# Interface mutations in a minibinder against a polymerase nucleotidyl transferase domain-containing protein

The target was a bacterial polymerase nucleotidyl transferase domain-containing protein.

Target sequence: MIAPETIDAVAKVIAENFHPEKIVLFGSYATGTATPESDLDFLVVMKTDQPRNKRSVPIRLMFNPAPCAMDILVYTPDEVKKWNGATNHIVTEAFLDGRVLYDHRQ

Starting binder sequence: PSVKDAVKMTPKEFQKALKTMSDEEWDELFDQLEKEADMSPAGVMAFNALTQASAGKNLSDRNLKLIQRVLAEWLRKNQ

Backbone model:
Amino acid sequence: MIAPETIDAVAKVIAENFHPEKIVLFGSYATGTATPESDLDFLVVMKTDQPRNKRSVPIRLMFNPAPCAMDILVYTPDEVKKWNGATNHIVTEAFLDGRVLYDHRQ
Amino acid sequence: PSVKDAVKMTPKEFQKALKTMSDEEWDELFDQLEKEADMSPAGVMAFNALTQASAGKNLSDRNLKLIQRVLAEWLRKNQ
């Protein structure tokens, strides 16, 4: 199980280096259902011109080696606006059940 | 792989192909699944799975088959 302080440290490194609008912890760690086999799931909201398959690469390179198994999904603010509220979408799940770890407006 | 190639693969072949796809191949699959996500919940689920794969996640056989099924259905409708 990944310690809460490790989760916060990961979010801090991402925020300091990439200046996203938000970082949201979602999935089993956010809902309290994580097991030792669970990945950490982060949704990072930031503007980017990168194609979807390249977006997480610079962020993952900050954590080489990674402290734990992590899924880092990068969505633009426009994509969040489009998909938030769509049934079954990861963005909807993240904002409904997730925990905001960083918000640039705060 | 192209959409046509992806639907013909086994799930294991598809998982391996996801690891080596070019940017153009990713763009083609994402463009297609985004359209399907606008049309159905199954399309949304396939789009979610492809997004997770693009971030480096190994997909379950169930999720690989889901993507393949959604793509195959689209091909059948658009022949």

All structures and changes in binding were computed predictions, not measurements.

## Helix 3 and the loop after helix 4

Mutant W26Y was predicted to bind more weakly than the starting binder, which remained the parent sequence. In binder helix 3, W26 had rested against target N53. The tyrosine mutant could not be placed reliably on the target, so a need for the larger indole ring could only be inferred.

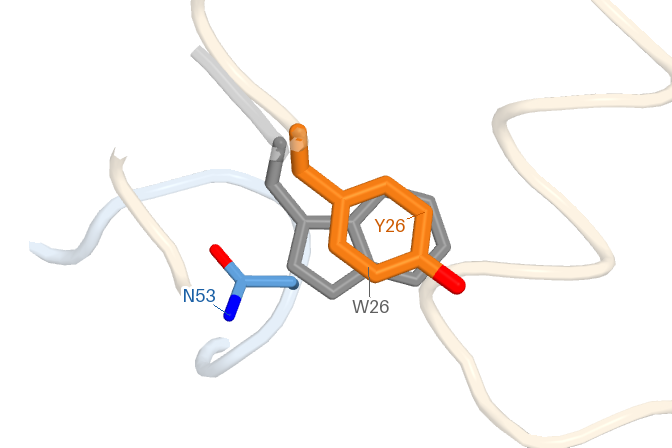
W26Y overlaid on the parent pose near target N53, with the old side chain gray, the new one orange and target residues blue. Each close-up shows one of several predicted models, with close polar atoms joined by dashes; the description keeps to bonds found in a majority of the models.

Predicted binding for Q32I/D38E was better than that of the parent sequence, and both mutations were kept. Binder position 32 made no steady target contact with either side chain. E38 retained the salt bridge to target K82 and also reached target W83, as did binder F47. The longer glutamate was the likelier contributor, although it was not tested alone.

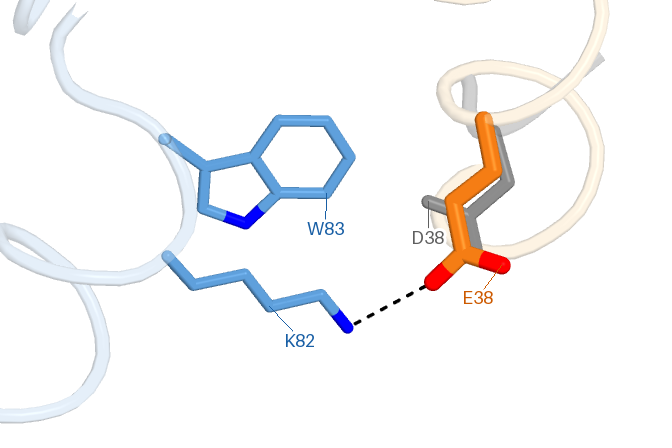
D38E beside target K82 and W83.

A37M/K57R yielded a looser binder in the model. Binder residue 37 left target W83 for N88, H89 and I90, while the new loop arginine paired with target D39 as well as D71. The pose shifted, and binder E34 and E38 lost their salt bridges to target K82. Methionine may have been too bulky for the space alanine had occupied.

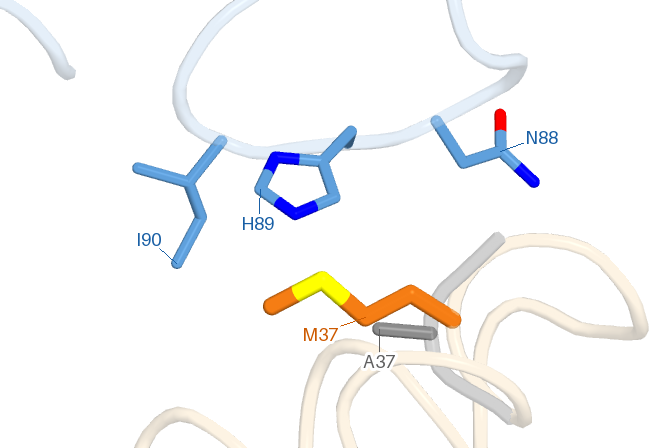
A37M near target N88, H89 and I90, with the parent overlaid on the new pose.

## Helix 4 at the target strand and helix 3 at the P51–K54 loop

Given Q52R, the mutant was expected to far surpass the parent sequence in binding, and it became the new parent. Binder Q52 had lain against target I90, whereas the arginine formed salt bridges with target D41 and D71. Binder K57 also gained one with target D39. A long, positively charged side chain appeared well matched to this cluster of carboxylates.

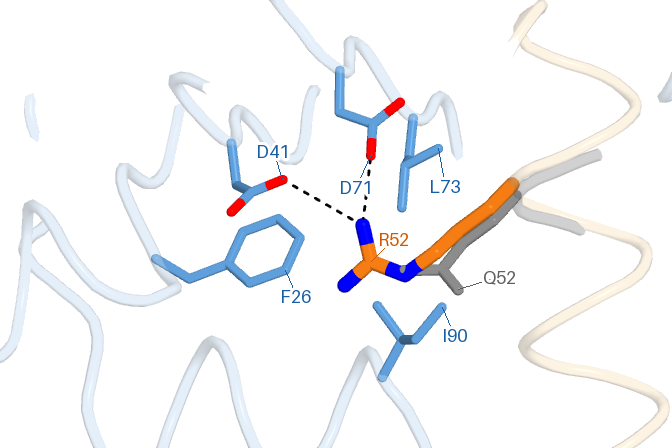
Q52R among target F26, D41, D71, L73 and I90.

Following D23E/A55G, the binder was predicted to bind much less tightly. Binder E23 kept the salt bridge to target K54 but lost the hydrogen bond to N53, and binder G55 kept the backbone hydrogen bond to target R60. Binder F47 lost contact with target W83. Both the missing hydrogen bond and glycine's tendency to destabilize helices could have contributed.

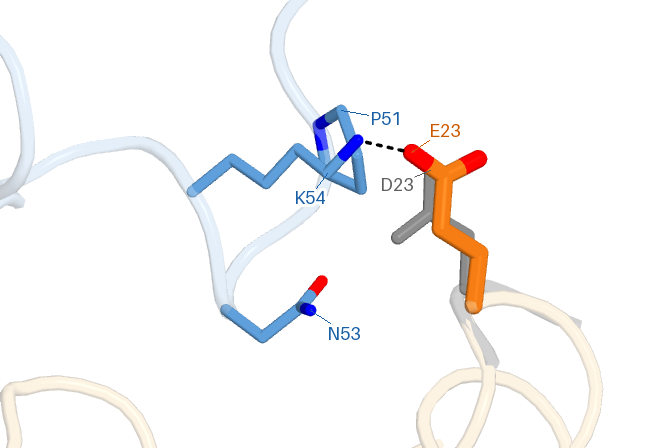
D23E beside target P51, N53 and K54.

Mutant S40N/A55D bound far more weakly than the parent sequence in the prediction. Binder position 40 had no steady target contact before or after. D55 replaced a backbone hydrogen bond to target R60 with a salt bridge and hydrogen-bonded to target S56 and the I72 backbone, but it also lay close to target D71. Repulsion between the two carboxylates plausibly outweighed the added bonds.

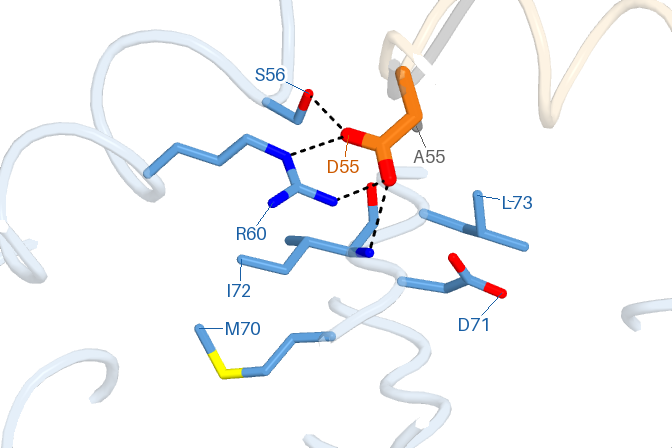
A55D among target S56, R60, D71, I72 and L73.

For F47V/A55L, computed binding was better than that of the parent sequence, and both mutations were carried forward. Binder F47 had contacted target W83 and H89, whereas valine only grazed H89. L55 gave up the backbone hydrogen bond to target R60 and settled against D71 and L73 of the target strand. Elsewhere, binder D27 gained a backbone hydrogen bond to target R52. Leucine's added nonpolar surface may have more than offset the lost ring, but the mutations were not separated.

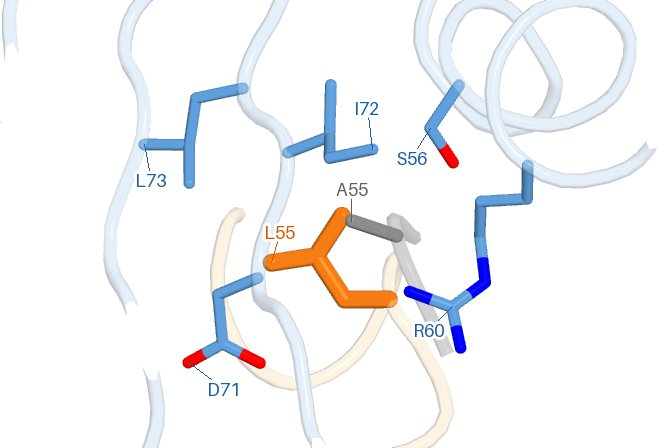
A55L near target R60, D71 and L73.

D23A, applied to this new parent, gave a looser predicted complex. Binder D23 had formed a hydrogen bond with target N53 and a salt bridge with K54; alanine, capable of neither, touched target P51 instead. Binder D27 and D31 also lost their salt bridges to target R52, suggesting that the aspartate helped align helix 3 with this loop.

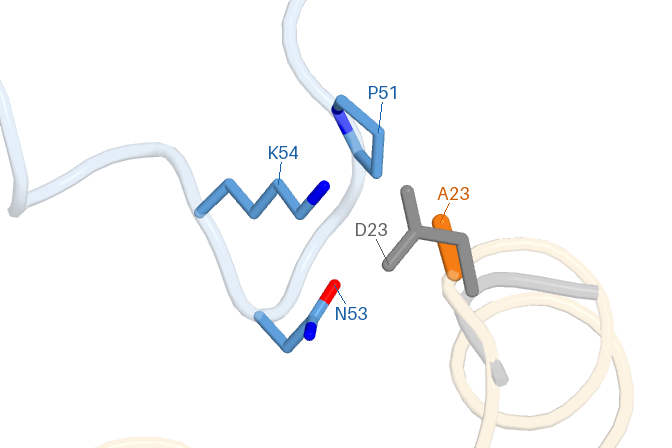
D23A beside target P51, N53 and K54.

With D23L/A37G, the mutant was expected to fall far short of the parent sequence in binding. Binder L23 still touched target K54, but the salt bridge and the hydrogen bond to target N53 were gone. Binder G37 scarcely reached target W83, against which alanine had rested. Helix 3 thus appeared to lose support at both ends.

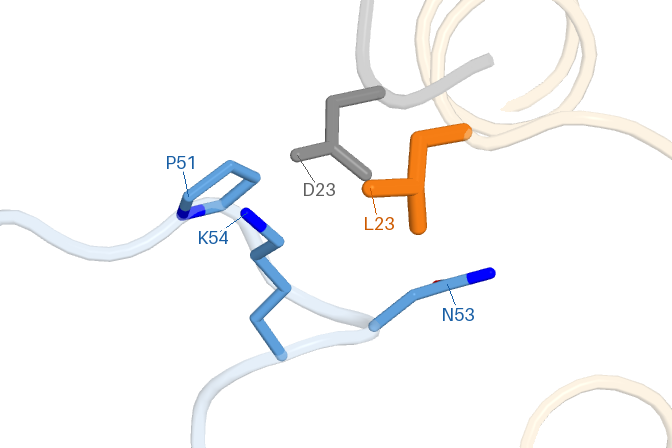
D23L beside target P51, N53 and K54.

## Both helices along the R52 loop, the strand and the T87–I90 segment

After N48S/L55R, modelled binding was much weaker. Binder N48 had hydrogen-bonded to the backbone of target N88 and I90, and binder L55 had covered target D71 and L73. No dependable pose emerged for the mutant. Serine may have been too short to reach the target backbone, but neither mutation could be singled out.

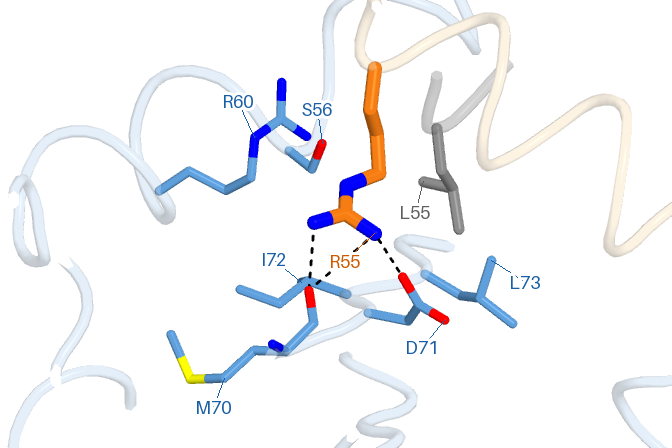
L55R near target S56, R60, D71 and L73.

Mutant F30Y/V44N was predicted to bind far more weakly than the parent sequence. Binder Y30 lay against target R52, as phenylalanine had. Binder N44 kept valine's contacts with target N88 and H89 and added a hydrogen bond to the T87 backbone. However, binder D27 and D31 lost their salt bridges to target R52, which may have cost more than the new bond supplied.

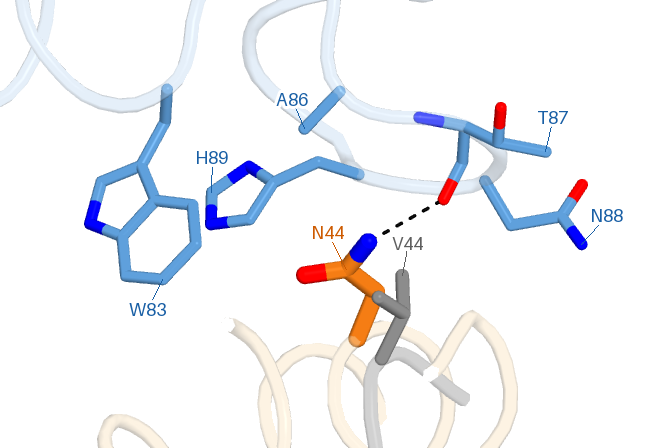
V44N near target W83, T87, N88 and H89.

Computed binding for W26N/D31W was much worse than that of the parent sequence. Binder N26 only brushed target R52 and N53, giving up the tryptophan's packing against N53. Binder W31 found no steady contact to replace the aspartate's salt bridge to target R52. The pair apparently deprived this target loop of both an aromatic surface and a complementary charge.

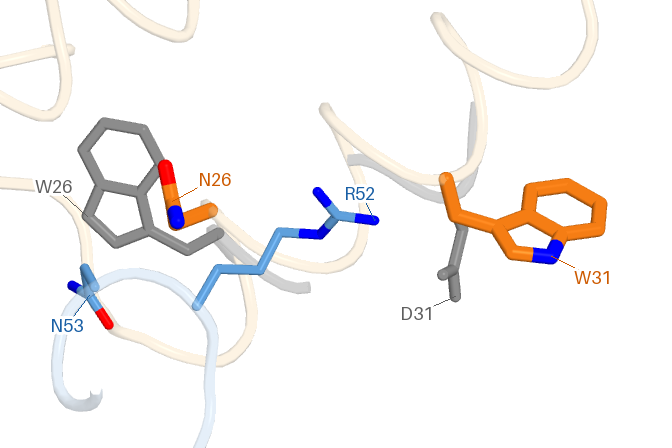
W26N/D31W beside target R52 and N53.

N48V/L55M produced a far looser binder in the model, with no trustworthy pose from which to read contacts. Methionine kept binder position 55 nonpolar, but valine's side chain could not reproduce the hydrogen bonds from binder N48 to the target backbone. Their loss was a plausible cause, though not an isolated one.

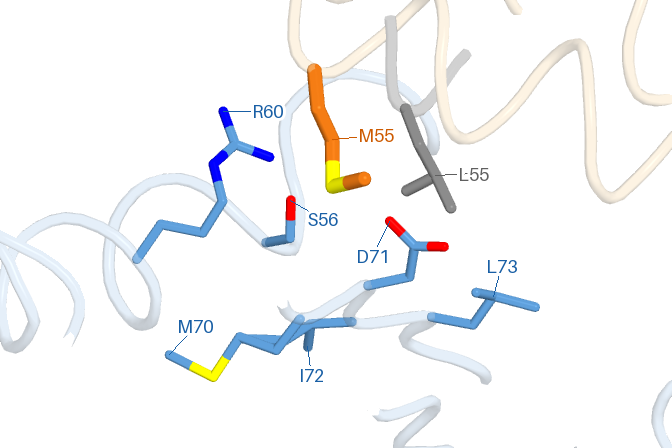
L55M near target R60, M70, D71 and L73.

Given D31E/L55H, binding was expected to fall far below that of the parent sequence. Despite keeping its charge, binder E31 lost the salt bridge to target R52, as did binder D27. H55 stayed against target L73 and hydrogen-bonded to the I72 backbone but no longer covered D71. Side-chain geometry may therefore have mattered as well as charge.

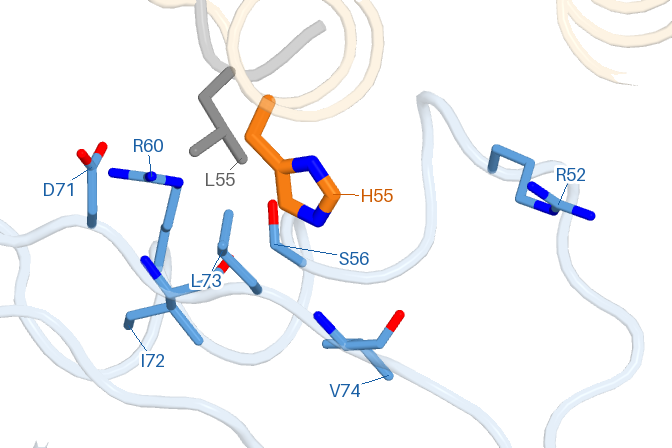
L55H near target D71, I72 and L73.

Following F30A/D31N, the binder was predicted to hold the target much less tightly. Binder A30 still touched target R52, though with only a methyl group in place of a ring, and binder N31 replaced the salt bridge with a hydrogen bond. Arginine pairs well with aromatic rings and carboxylates, so either mutation could have weakened this site.

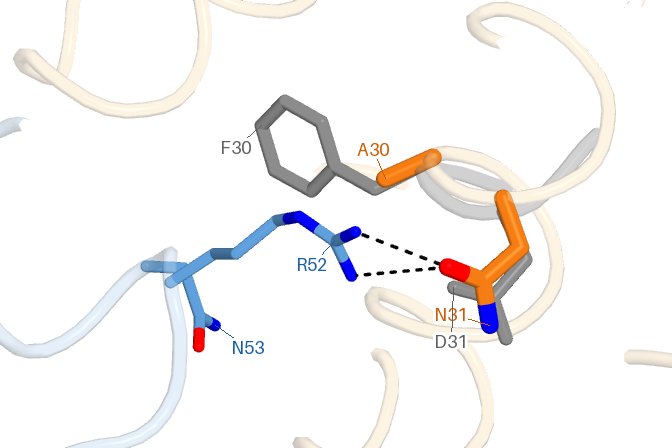
F30A/D31N beside target R52 and N53.

Mutant A37L/N48W was computed to bind far more weakly and could not be positioned with confidence. In the parent, binder A37 had fitted against target W83, and binder N48 against target H89 and I90. The larger side chains may have crowded these sites, and tryptophan lacked the amide that had bonded to the target backbone.

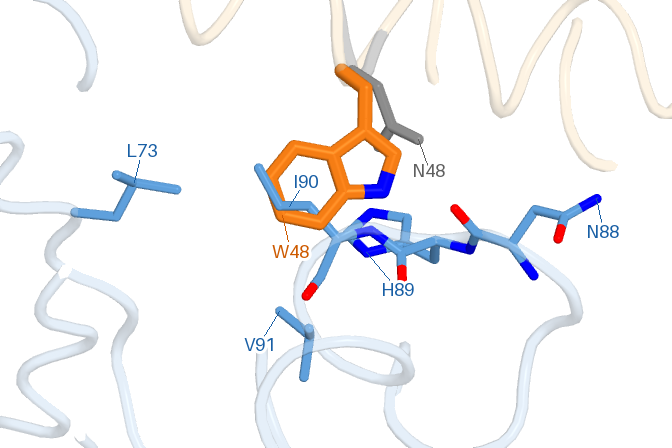
N48W overlaid on the parent pose near target N88, H89 and I90.

For E34D/L55R, predicted binding was much worse than that of the parent sequence. The contacts at the mutated positions did not explain this: binder D34 still engaged target R52 and W83, and binder R55 kept leucine's partners while adding a salt bridge to target D71. The cost may have been indirect, since binder D27 and D31 lost their salt bridges to target R52.

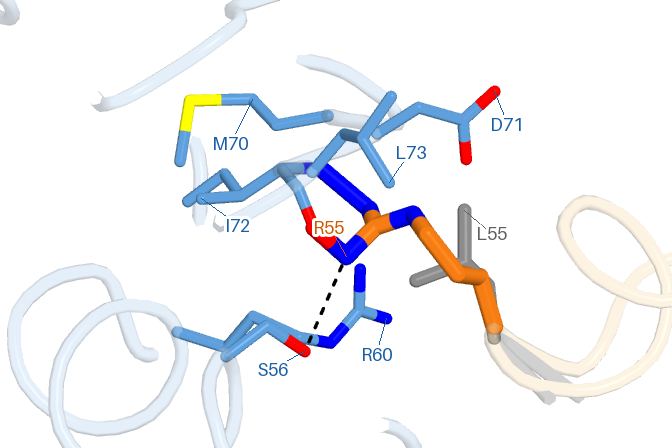
L55R near target R60, D71, I72 and L73.

N48H alone yielded a far looser modelled complex. The histidine still touched target I90 but lost the contact with H89 and the hydrogen bonds to the N88 and I90 backbone. Binder D27 also lost its bonds to target R52. This pointed to a specific need for the asparagine amide, consistent with the double mutants carrying serine, valine or tryptophan here.

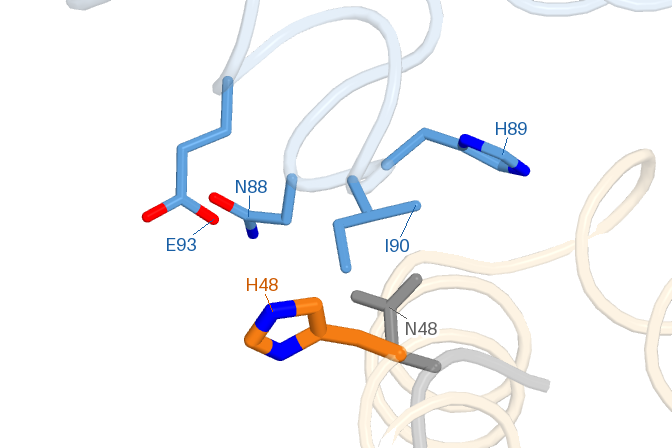
N48H beside target N88, H89, I90 and E93.

With S54T, the mutant was expected to roughly equal the parent sequence in binding, and the parent was retained. Both serine and threonine rested against target N53, suggesting that the extra methyl group was tolerated but added little.

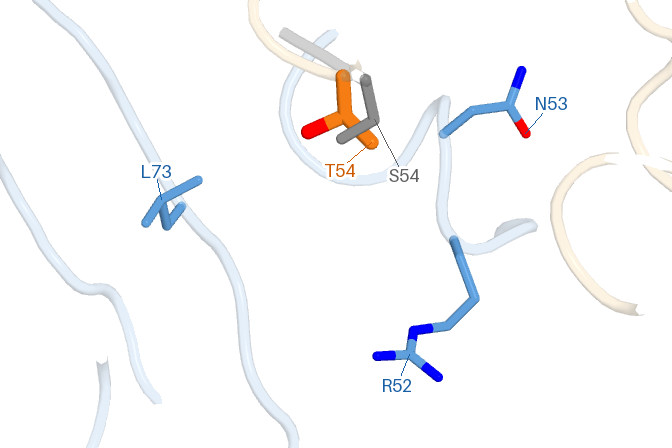
S54T near target R52, N53 and L73.

## The complete interface

The best design carried Q32I/D38E/F47V/Q52R/A55L. It had a confidently modelled interface and was predicted to bind far better than the starting binder.

Final binder sequence: PSVKDAVKMTPKEFQKALKTMSDEEWDELFDILEKEAEMSPAGVMAVNALTRASLGKNLSDRNLKLIQRVLAEWLRKNQ

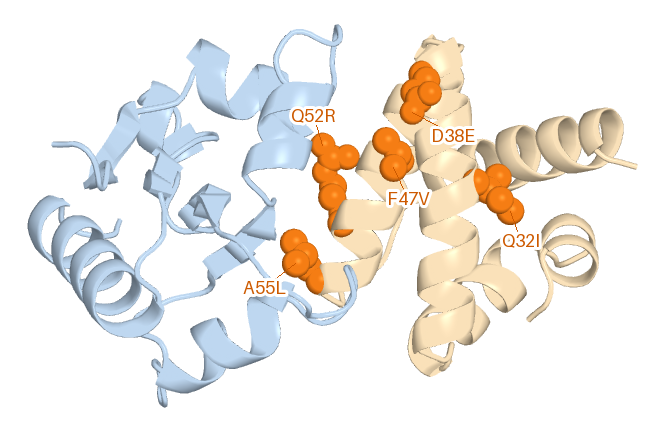
The final complex, with the target pale blue, the binder pale orange and side chains that differ from the start as orange spheres.

On binder helix 3, the predictions favored acidic and aromatic side chains facing the target's R52–K54 loop: aspartate at 23, carboxylates at 27, 31 and 34, and the rings of W26 and F30. Alanine at 37 and glutamate at 38 suited the target's K82–W83 patch.

On helix 4, they favored asparagine at 48 to bond with the target backbone, valine at 44 against target N88 and H89, serine or threonine at 54, and leucine at 55 against the target strand. Positive charge suited the target's acidic D39, D41 and D71, and came from binder R52 and the loop residue K57. Q52R gave the largest predicted gain, although its salt bridges were not among the final model's contacts.

The changes to avoid, by these predictions, were replacing binder N48, D23 or W26, disturbing the contacts around target R52, altering the size of binder residue 37, and placing glycine or a polar or charged residue at 55. Only positions 23, 26, 48, 52 and 54 were mutated alone, so the other preferences were less certain.